Side-chain changes in a minibinder against a Roseovarius DUF4440 protein

The target was a DUF4440 domain-containing protein from Roseovarius.

Target sequence: MADSVTDAIEARSLEFEAAFNAGDSAAVATLYAPDAAILPPGVTRIDGREKIAAFWAGAIESGLADLDLIAAEVIATGDSALDVGTLTLSAPGENGERVVVAAKYVVHWIQIDGIWHLHRDIWNLGQ

Starting binder sequence: NAGELFYILVMLLVIMEKLRREIRELREEGDEEGAEEVKEEYREYSEIFEEFAEEFEKWFDEQ

Folding the sequences together gives this model.
């Protein structure tokens, strides 16, 4: 049970990675629950798929790319799970060079009709 | 535009994370004077970040 839930959540995380790296913010947003929220560093929480799609579209437009999600711990109970992990991505630097940016995250996942969705997603920079 | 605001906020966060790490390293070395100087630099960037974060939130609320 726990191994299959971890595998399912990891598969969703890979879908997130692939959608982001393809520049497909609409696809990224579909991985979130309809009532999901993101909590980006230093700004007010953002609610709902439509606004979440707009947030990720802005991030992609800013030049963020090369998302690499690094496996973390997953703790699941029923239709709820916590996922704690890290990631790297690249951003354009002052002179156009690519700068690696590292972050750590906590995602609360919920299962809806057998499919895991991001429900609350918080991150900040650093390892 | 939205891409520009996102970029500015991200780069400010990168700078601030680097400064936080430097403060931690200076304190581990016992250099409290150096750590306080870097903390002042961090505060300056934090104030700039807050200004751009307000602009981002205004723009985002209009979407």
């Amino acid at each position: 049970m726990a191994d299959s839930v971890t595998d399912a959540i990891e598969a969703r995380s890979l879908e997130f990675e692939a959608a982001f790296n393809a520049g497909d913010s609409a696809a990224v947003a579909t991985l979130y629950a309809p009532d999901a929220a993101i909590l980006p560093p230093g700004v007010t929480r953002i609610d709902g798929r439509e606004k979440i799609a707009a947030f990720w579209a802005g991030a992609i437009e800013s030049g963020l790319a090369d998302l690499d999600l690094i496996a973390a711990e997953v703790i699941a109970t029923g239709d709820s799970a916590l996922d704690v992990g890290t990631l790297t991505l690249s951003a354009p630097g002052e002179n156009g060079e690519r700068v690696v940016v590292a972050a750590k995250y906590v995602v609360h996942w919920i299962q809806i009709d057998g499919i895991w969705h991001l429900h609350r997603d918080i991150w900040n920079l650093g390892q | 535009n939205a891409g520009e605001l996102f970029y500015i906020l991200v780069m400010l966060l990168v700078i601030m994370e680097k400064l936080r790490r430097e403060i931690r390293e200076l304190r581990e070395e016992g250099d409290e004077e150096g750590a306080e100087e870097v903390k002042e630099e961090y505060r300056e960037y934090s104030e700039i970040f807050e200004e751009f974060a307000e602009e981002f939130e205004k723009w985002f609320d209009e979407q």

All structures and all shifts in binding were predicted by computation, and none was confirmed by measurement.

Trial 1. L13F was flagged as probably far looser in predicted binding than the reference, the best design so far and at this point the starting binder. L13, in the binder's first helix, had packed against target P41 and L125, a nonpolar pair well suited to an aliphatic side chain. The variant could not be placed on the target with confidence, so its contacts were unknown. Phenylalanine is just as hydrophobic but larger and more rigid, which suggested that shape mattered here. The change was dropped.

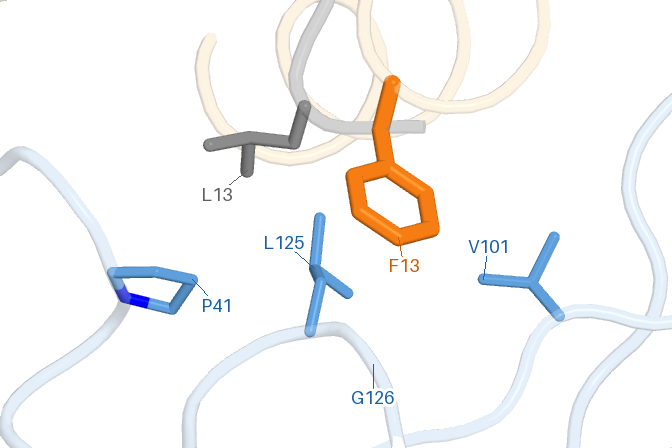
L13F beside target P41, V101, L125 and G126, with the old side chain in gray, the new one in orange and target residues in blue. The close-ups each come from a single predicted structure, whose polar contacts are dashed; the text goes by what most predictions agree on, which may be fewer bonds.

Trial 2. When L13A+V14D+F60H was introduced, the predicted complex was much weaker, and no reliable binding arrangement emerged. In the reference, L13 lay against target P41 and L125, V14 against target V101, and F60, in the second helix, against target I46, K51, A54 and F55. Alanine shortened the first of these side chains, aspartate put a charge on the second, and histidine made the third more polar. Any of these could have undermined nonpolar packing, but their effects could not be separated. None was kept.

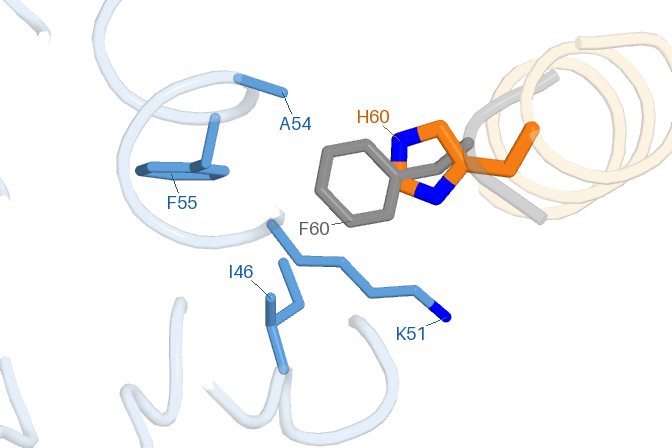
F60H with target I46, K51, A54 and F55, the variant laid onto the earlier design's pose.

Trial 3. The Y7F+M11H+L13Y+R20P change was predicted to hurt binding severely, and the binder's position became uncertain. Y7 had packed on target P92 and formed a hydrogen bond to its backbone; phenylalanine retains the ring but has no hydroxyl to donate. M11 had only grazed target A91 and P92. L13Y again placed an aromatic ring where leucine had met target P41 and L125. R20 had no stable target contact, but proline lacks the amide hydrogen a helix needs and may have distorted the first helix. With several plausible causes, the set was discarded.

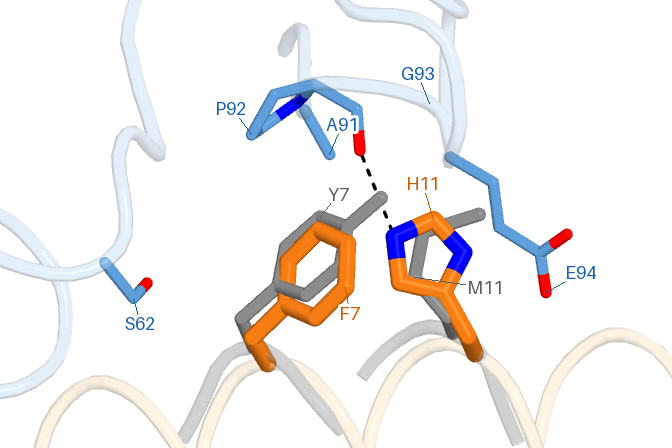
Y7F+M11H near target S62, A91, P92, G93 and E94.

Trial 4. In the presence of L13E, predicted binding appeared diminished, though less sharply than with L13F. No dependable model of the complex was obtained. Target P41 and L125, which leucine had covered, offer no side-chain partner for a carboxylate, so burying glutamate there would probably cost hydration with little return. Together with trial 1, this suggested that the site favored both the nonpolar character and the shape of leucine. L13 was retained.

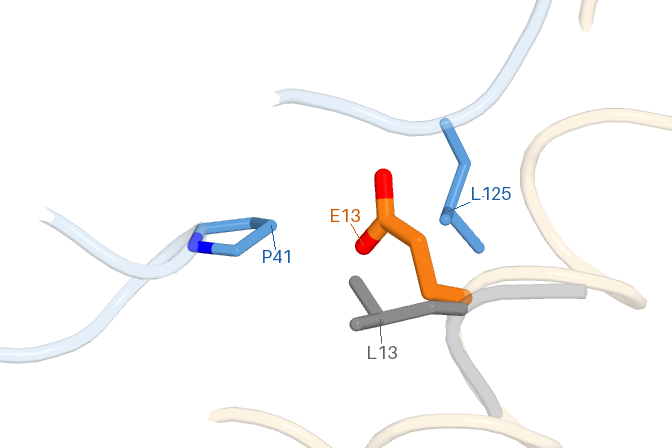
L13E next to target P41 and L125.

Trial 5. G3Q+L13I+E17Q+F49Y was flagged as probably much looser than the reference, with no trustworthy docked structure predicted. G3 had been at the margin of target G58, E61 and S62, where glutamine would need much more room. L13I moved the side-chain branch closer to the backbone at the contact with target P41 and L125. E17Q removed a charge from a residue resting on target L125 and G126, and F49Y added a hydroxyl to a ring lying on target G42. Although the individual substitutions were mostly conservative, no one of them could be singled out, and all were dropped.

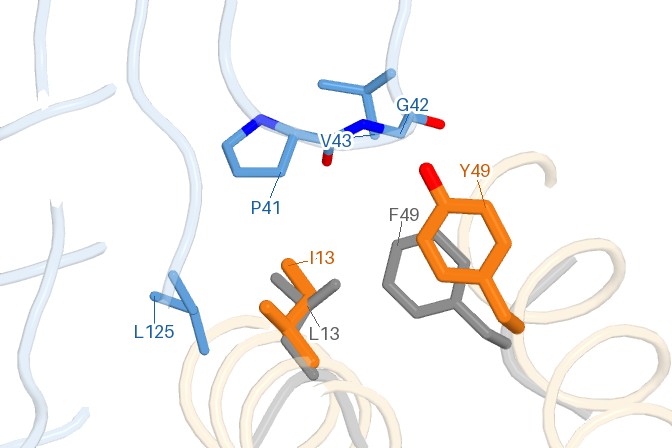
F49Y+L13I with target P41, G42, V43 and L125, the variant superimposed on the earlier design's pose.

Trial 6. When A53S was introduced, the modelled complex was far weaker and lacked a well-defined geometry. A53, in the second helix, had made only glancing contact with target G42 and V43, too little to account for so large an effect. Serine is more polar than alanine and less favorable in a helix, so it may have disturbed either the binder's own structure or its close approach to this target loop. The starting binder remained the reference.

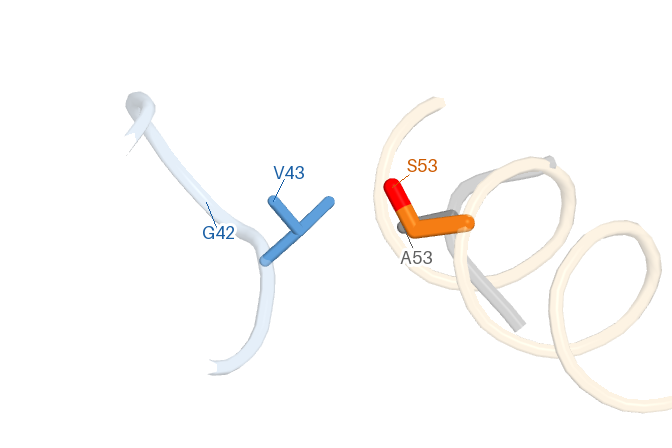
A53S near target G42 and V43, with the variant laid onto the earlier design's pose.

Trial 7. The F6I+M11R+V14I change was predicted to help binding greatly. All three positions lay in the first helix. I6 packed on the same target residues as F6 had, namely F55, G58, A59 and S62, so this helical surface did not require an aromatic ring. R11 packed on target G93, whereas methionine had only brushed A91 and P92. I14 kept the contact with target V101 using a slightly larger side chain.

Elsewhere, binder Y7 gained packing on target S62 but lost its hydrogen bond to the P92 backbone, while binder F56 and E57 gained packing on target I46 and T44, respectively. Since both helices were affected, the binder may have settled into a better overall fit. No change could be credited alone, and the three were carried forward as the new reference.

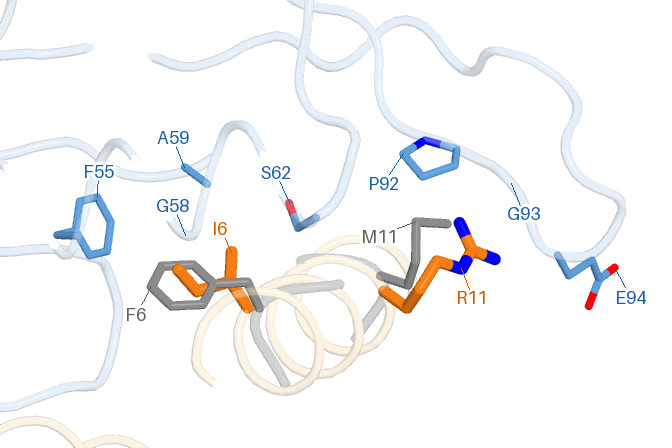
F6I+M11R with target F55, G58, A59, S62, P92, G93 and E94.

Trial 8. In the presence of N1E+I14V+E17A, computed binding appeared reduced. Position 1, at the binder's terminus, only skimmed target E61 before and after, though glutamate brought a like charge near it. I14 had packed on target V101, whereas V14 made only marginal contact with V101 and L125. Likewise, E17 had packed on target L125, which A17 scarcely reached. Shorter side chains thus thinned the packing on these target strands, a plausible but unisolated cause of the loss. The reference was unchanged.

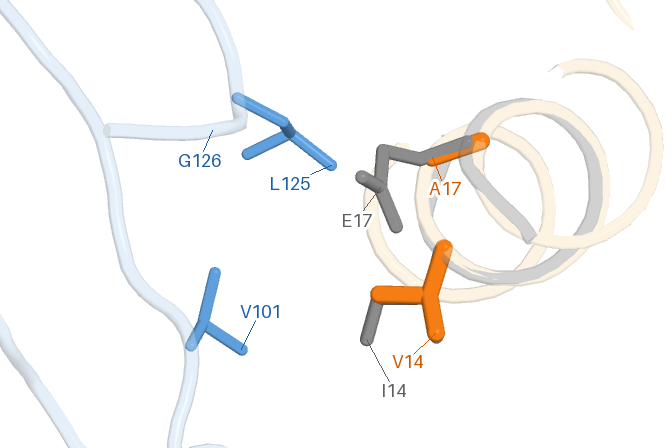
I14V+E17A beside target V101, L125 and G126.

Trial 9. A2Y was flagged as probably far looser than the reference in predicted binding. A2, at the start of the first helix, had lightly touched target G58, and tyrosine packed on both A54 and G58 of the target. Farther along the same binder helix, however, L13 lost its packing on target L125. The bulky ring may have levered the helix out of its preferred position, although the contacts alone did not establish this. Added local contact was evidently no guarantee of a better prediction, and A2 was kept.

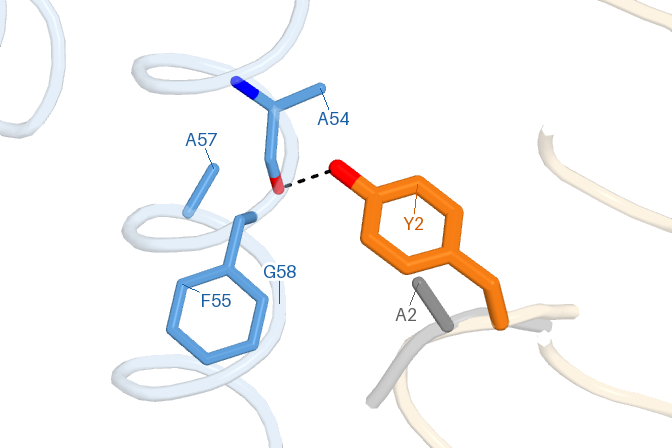
A2Y against target A54, F55, A57 and G58.

Trial 10. When G3A was introduced, the predicted complex was tighter. Glycine had barely reached target G58, E61 and S62, whereas alanine packed on all of them. Its methyl group probably filled a small gap against the target helix, and alanine also favors helix formation more than glycine does. Binder Y7 lost its packing on target S62, but the net result was still favorable. Because it was made alone, G3A could be credited with the gain, and it joined the reference.

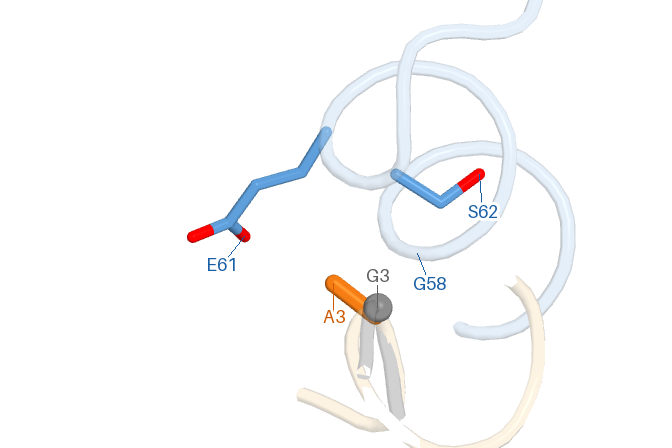
G3A against target G58, E61 and S62.

Trial 11. The Y7W+R11A+Q63R change was computed to hurt binding greatly. Y7 had packed on target P92, but the larger tryptophan lay against target S62 instead. R11 had packed on target G93, and alanine held no lasting contact. At the binder's C-terminus, Q63 had grazed target K51, whereas arginine, which shares the lysine's charge, made no consistent contact. The loss of packing on the target's P92–G93 segment was a likely explanation, although the three changes were not tested separately. They were not retained.

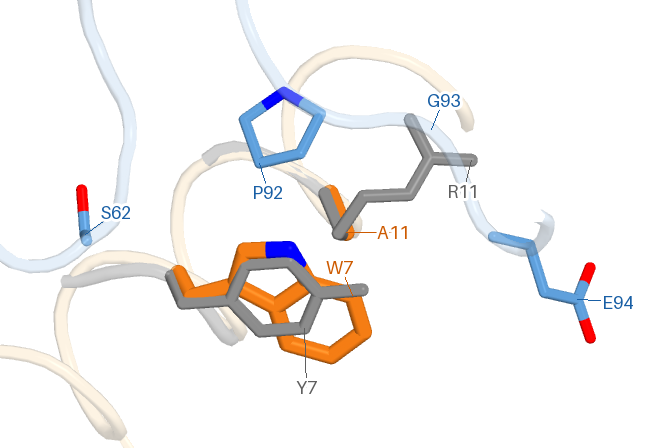
Y7W+R11A near target S62, P92, G93 and E94.

Trial 12. In the presence of R11M+R43E+F60I, predicted binding appeared essentially unaffected. M11 gave up the packing of arginine on target G93 and only brushed P92. Binder position 43 had no persistent target contact with either charge. F60 had packed on target I46, K51, A54 and F55 and formed a backbone hydrogen bond to K51; the smaller isoleucine kept only the packing on I46 and K51.

Binder Y7 regained its hydrogen bond to the target P92 backbone and Q63 came to rest on target A54, while A3 and I6 lost packing on target G58 and F55, respectively. These gains and losses may have offset each other. The reference stayed as it was.

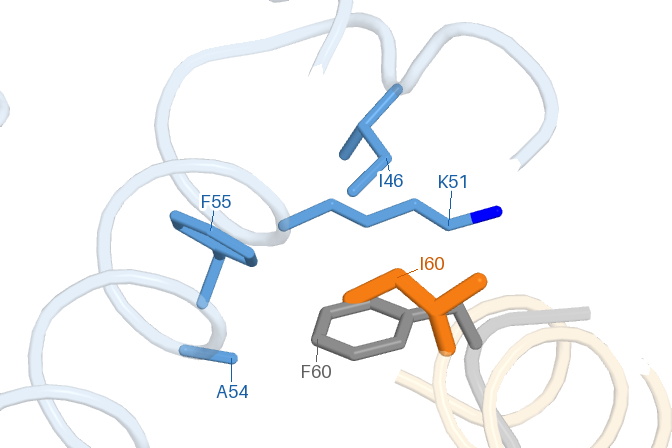
F60I with target I46, K51, A54 and F55.

Trial 13. L9M was flagged as probably indistinguishable from the reference in predicted binding. Leucine and methionine are nonpolar and similar in size, and each made only slight contact with target V43 from the first helix. Binder L13 lost its packing on target L125 without an evident penalty, which suggested that the same loss in trial 9 did not by itself explain that result. L9M was not adopted in this trial.

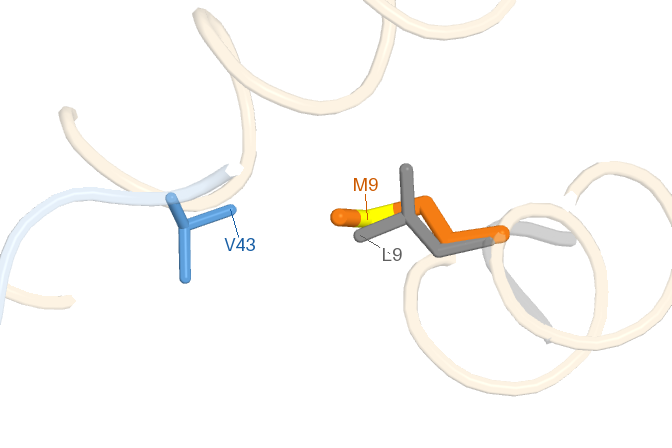
L9M near target V43.

Trial 14. When I6L+F56A+E57L was introduced, the computed complex was much weaker, and the binder had no reliable placement. I6 had packed on target F55, G58, A59 and S62, and leucine altered its branching. F56 had covered a hydrophobic patch formed by target V43, I46 and F55, which alanine is too small to fill. E57 had packed on target V43 and T44 and formed hydrogen bonds with T44, including its backbone; a leucine side chain cannot make such bonds. The second-helix changes seemed the likelier causes, but neither was isolated. All were discarded.

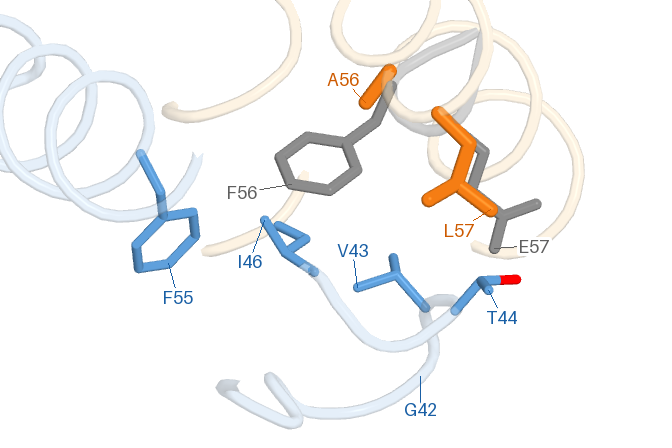
E57L+F56A with target G42, V43, T44, I46 and F55, the variant overlaid on the earlier design's pose.

Trial 15. The A2T+R11L+F60I change was predicted to be roughly neutral for binding. Neither alanine nor threonine at position 2 held a steady target contact. L11 kept the packing of arginine on target G93 and also reached E94, suggesting that a positive charge was not essential there. I60 again retained packing on target I46 and K51 while giving up A54, F55 and the backbone hydrogen bond to K51. Isoleucine therefore seemed tolerated at position 60, but the set did not replace the reference.

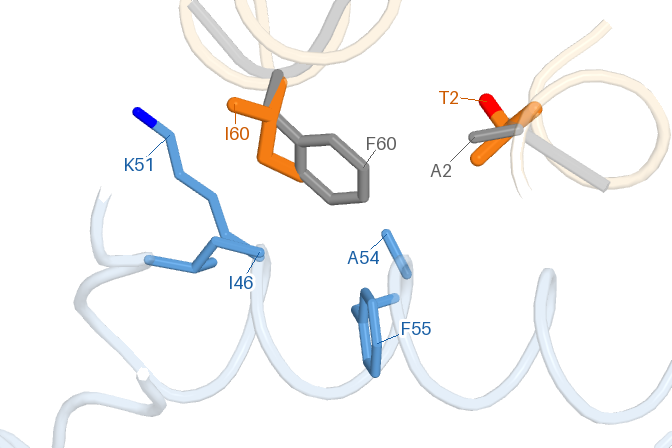
F60I+A2T, shown with target I46, K51, A54 and F55.

Trial 16. In the presence of L9M+E17K+F56W+F60Y, modelled binding appeared greatly diminished, and no convincing complex was obtained. L9M, at the edge of target V43, had been neutral alone. E17K reversed the charge of a residue that, in this reference, only skimmed target L125 and G126. F56W enlarged the ring lying on target V43, I46 and F55, and F60Y added a hydroxyl to the ring lying on target I46, K51, A54 and F55. Enlarging both neighbors may have crowded their shared patch, though the charge reversal could also have contributed. The set was dropped.

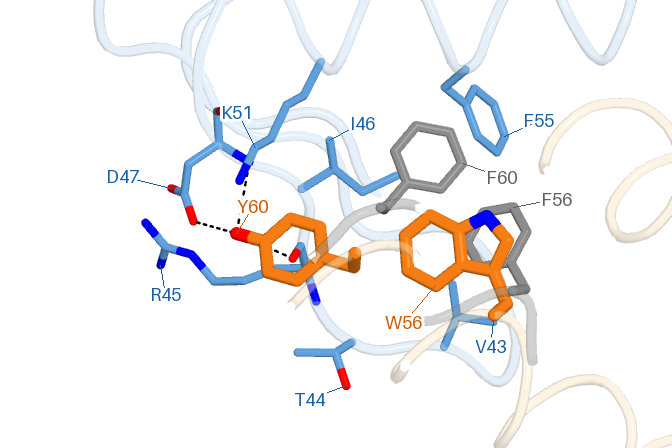
F60Y+F56W near target V43, T44, I46, K51 and F55.

Trial 17. L9M+G34K+Y45E+F60I was flagged as probably tighter than the reference in predicted binding. M9, like leucine, only grazed target V43. Positions 34 and 45, in the second helix, had no stable target contact before or after. I60 packed on target I46 and K51, without the other contacts of phenylalanine. As in trial 12, binder Q63 gained packing on target A54, while A3 and I6 lost it on target G58 and F55.

These contacts did not explain the gain. L9M alone and the earlier sets pairing F60I with changes at position 11 had been neutral, so G34K or Y45E may have helped indirectly, for example by replacing a helical glycine with a better helix former. This was not isolated, and all four changes entered the reference.

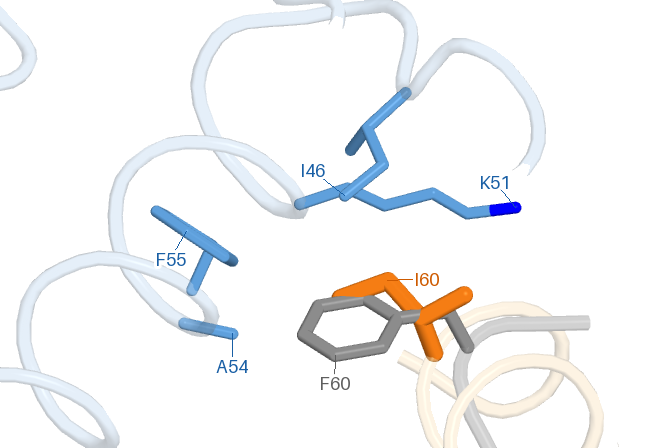
F60I beside target I46, K51, A54 and F55.

Trial 18. When F49I was introduced, the predicted complex was weaker. F49, in the second helix, had packed on target G42, whereas isoleucine made no lasting contact. Glycine leaves the backbone exposed, and a flat ring can probably reach and cover that surface better than a shorter, branched side chain. Binder Y7 also lost a hydrogen bond to the backbone of target G93. F49 was retained.

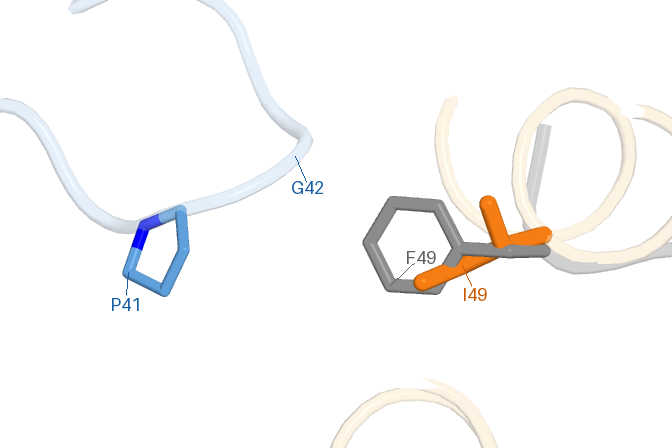
F49I near target P41 and G42.

Trial 19. The F56Y change was computed to be about neutral for binding. F56 had packed on target V43, I46 and F55, while tyrosine kept only F55, perhaps shifting to accommodate its hydroxyl. Binder D61 gained a backbone hydrogen bond to target K51, which may have compensated. Y7 lost its bond to target G93, as in trial 18, but here without a net penalty. The change was not adopted.

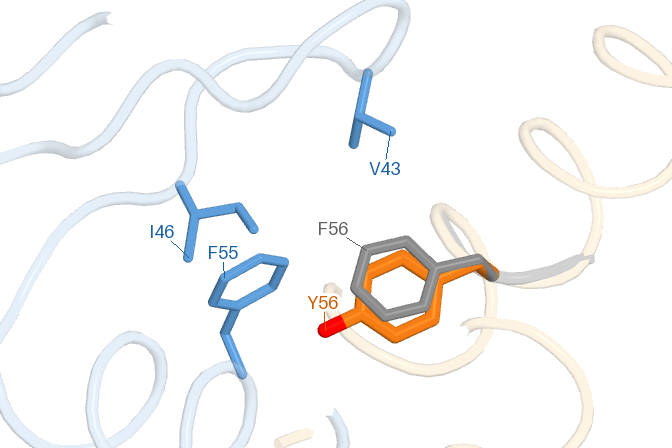
F56Y with target V43, I46 and F55.

The best design overall was that of trial 17. It carried G3A+F6I+L9M+M11R+V14I+G34K+Y45E+F60I, had a confidently modelled interface, and was predicted to bind far better than the starting binder.

Final binder sequence: NAAELIYIMVRLLIIMEKLRREIRELREEGDEEKAEEVKEEYREESEIFEEFAEEFEKWIDEQ

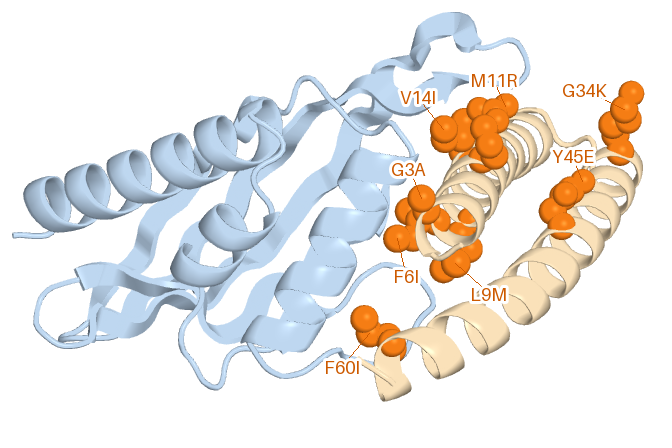
The whole final complex, with the target in pale blue, the binder in pale orange and side chains that differ from the start as orange spheres.

Along the binder's first helix, the predictions favored closely fitted, mostly nonpolar side chains: alanine at 3 against target E61 and S62, isoleucine at 6 against target G58, A59 and S62, valine at 10 against target L64, leucine at 13 against target P41, and isoleucine at 14 against target V101. Binder Y7 supplied a ring for target P92 and a hydrogen bond to the G93 backbone. Longer side chains at 11 and 17 reached target G93 and L125, although position 11 appeared to accept uncharged residues.

On the second helix, the predictions favored phenylalanine at 49 over target G42, an aromatic ring at 56 on the patch of target V43, I46 and F55, and glutamate at 57 to bond with the target T44 backbone. Position 60 accepted phenylalanine or isoleucine against target I46 and K51, and binder W59 and Q63 rested on target A54. Of these preferences, several rested on contacts or combined changes alone. Single changes argued most directly against an aromatic or acidic residue at 13, a bulky ring at 2, glycine at 3, isoleucine at 49 and serine at 53.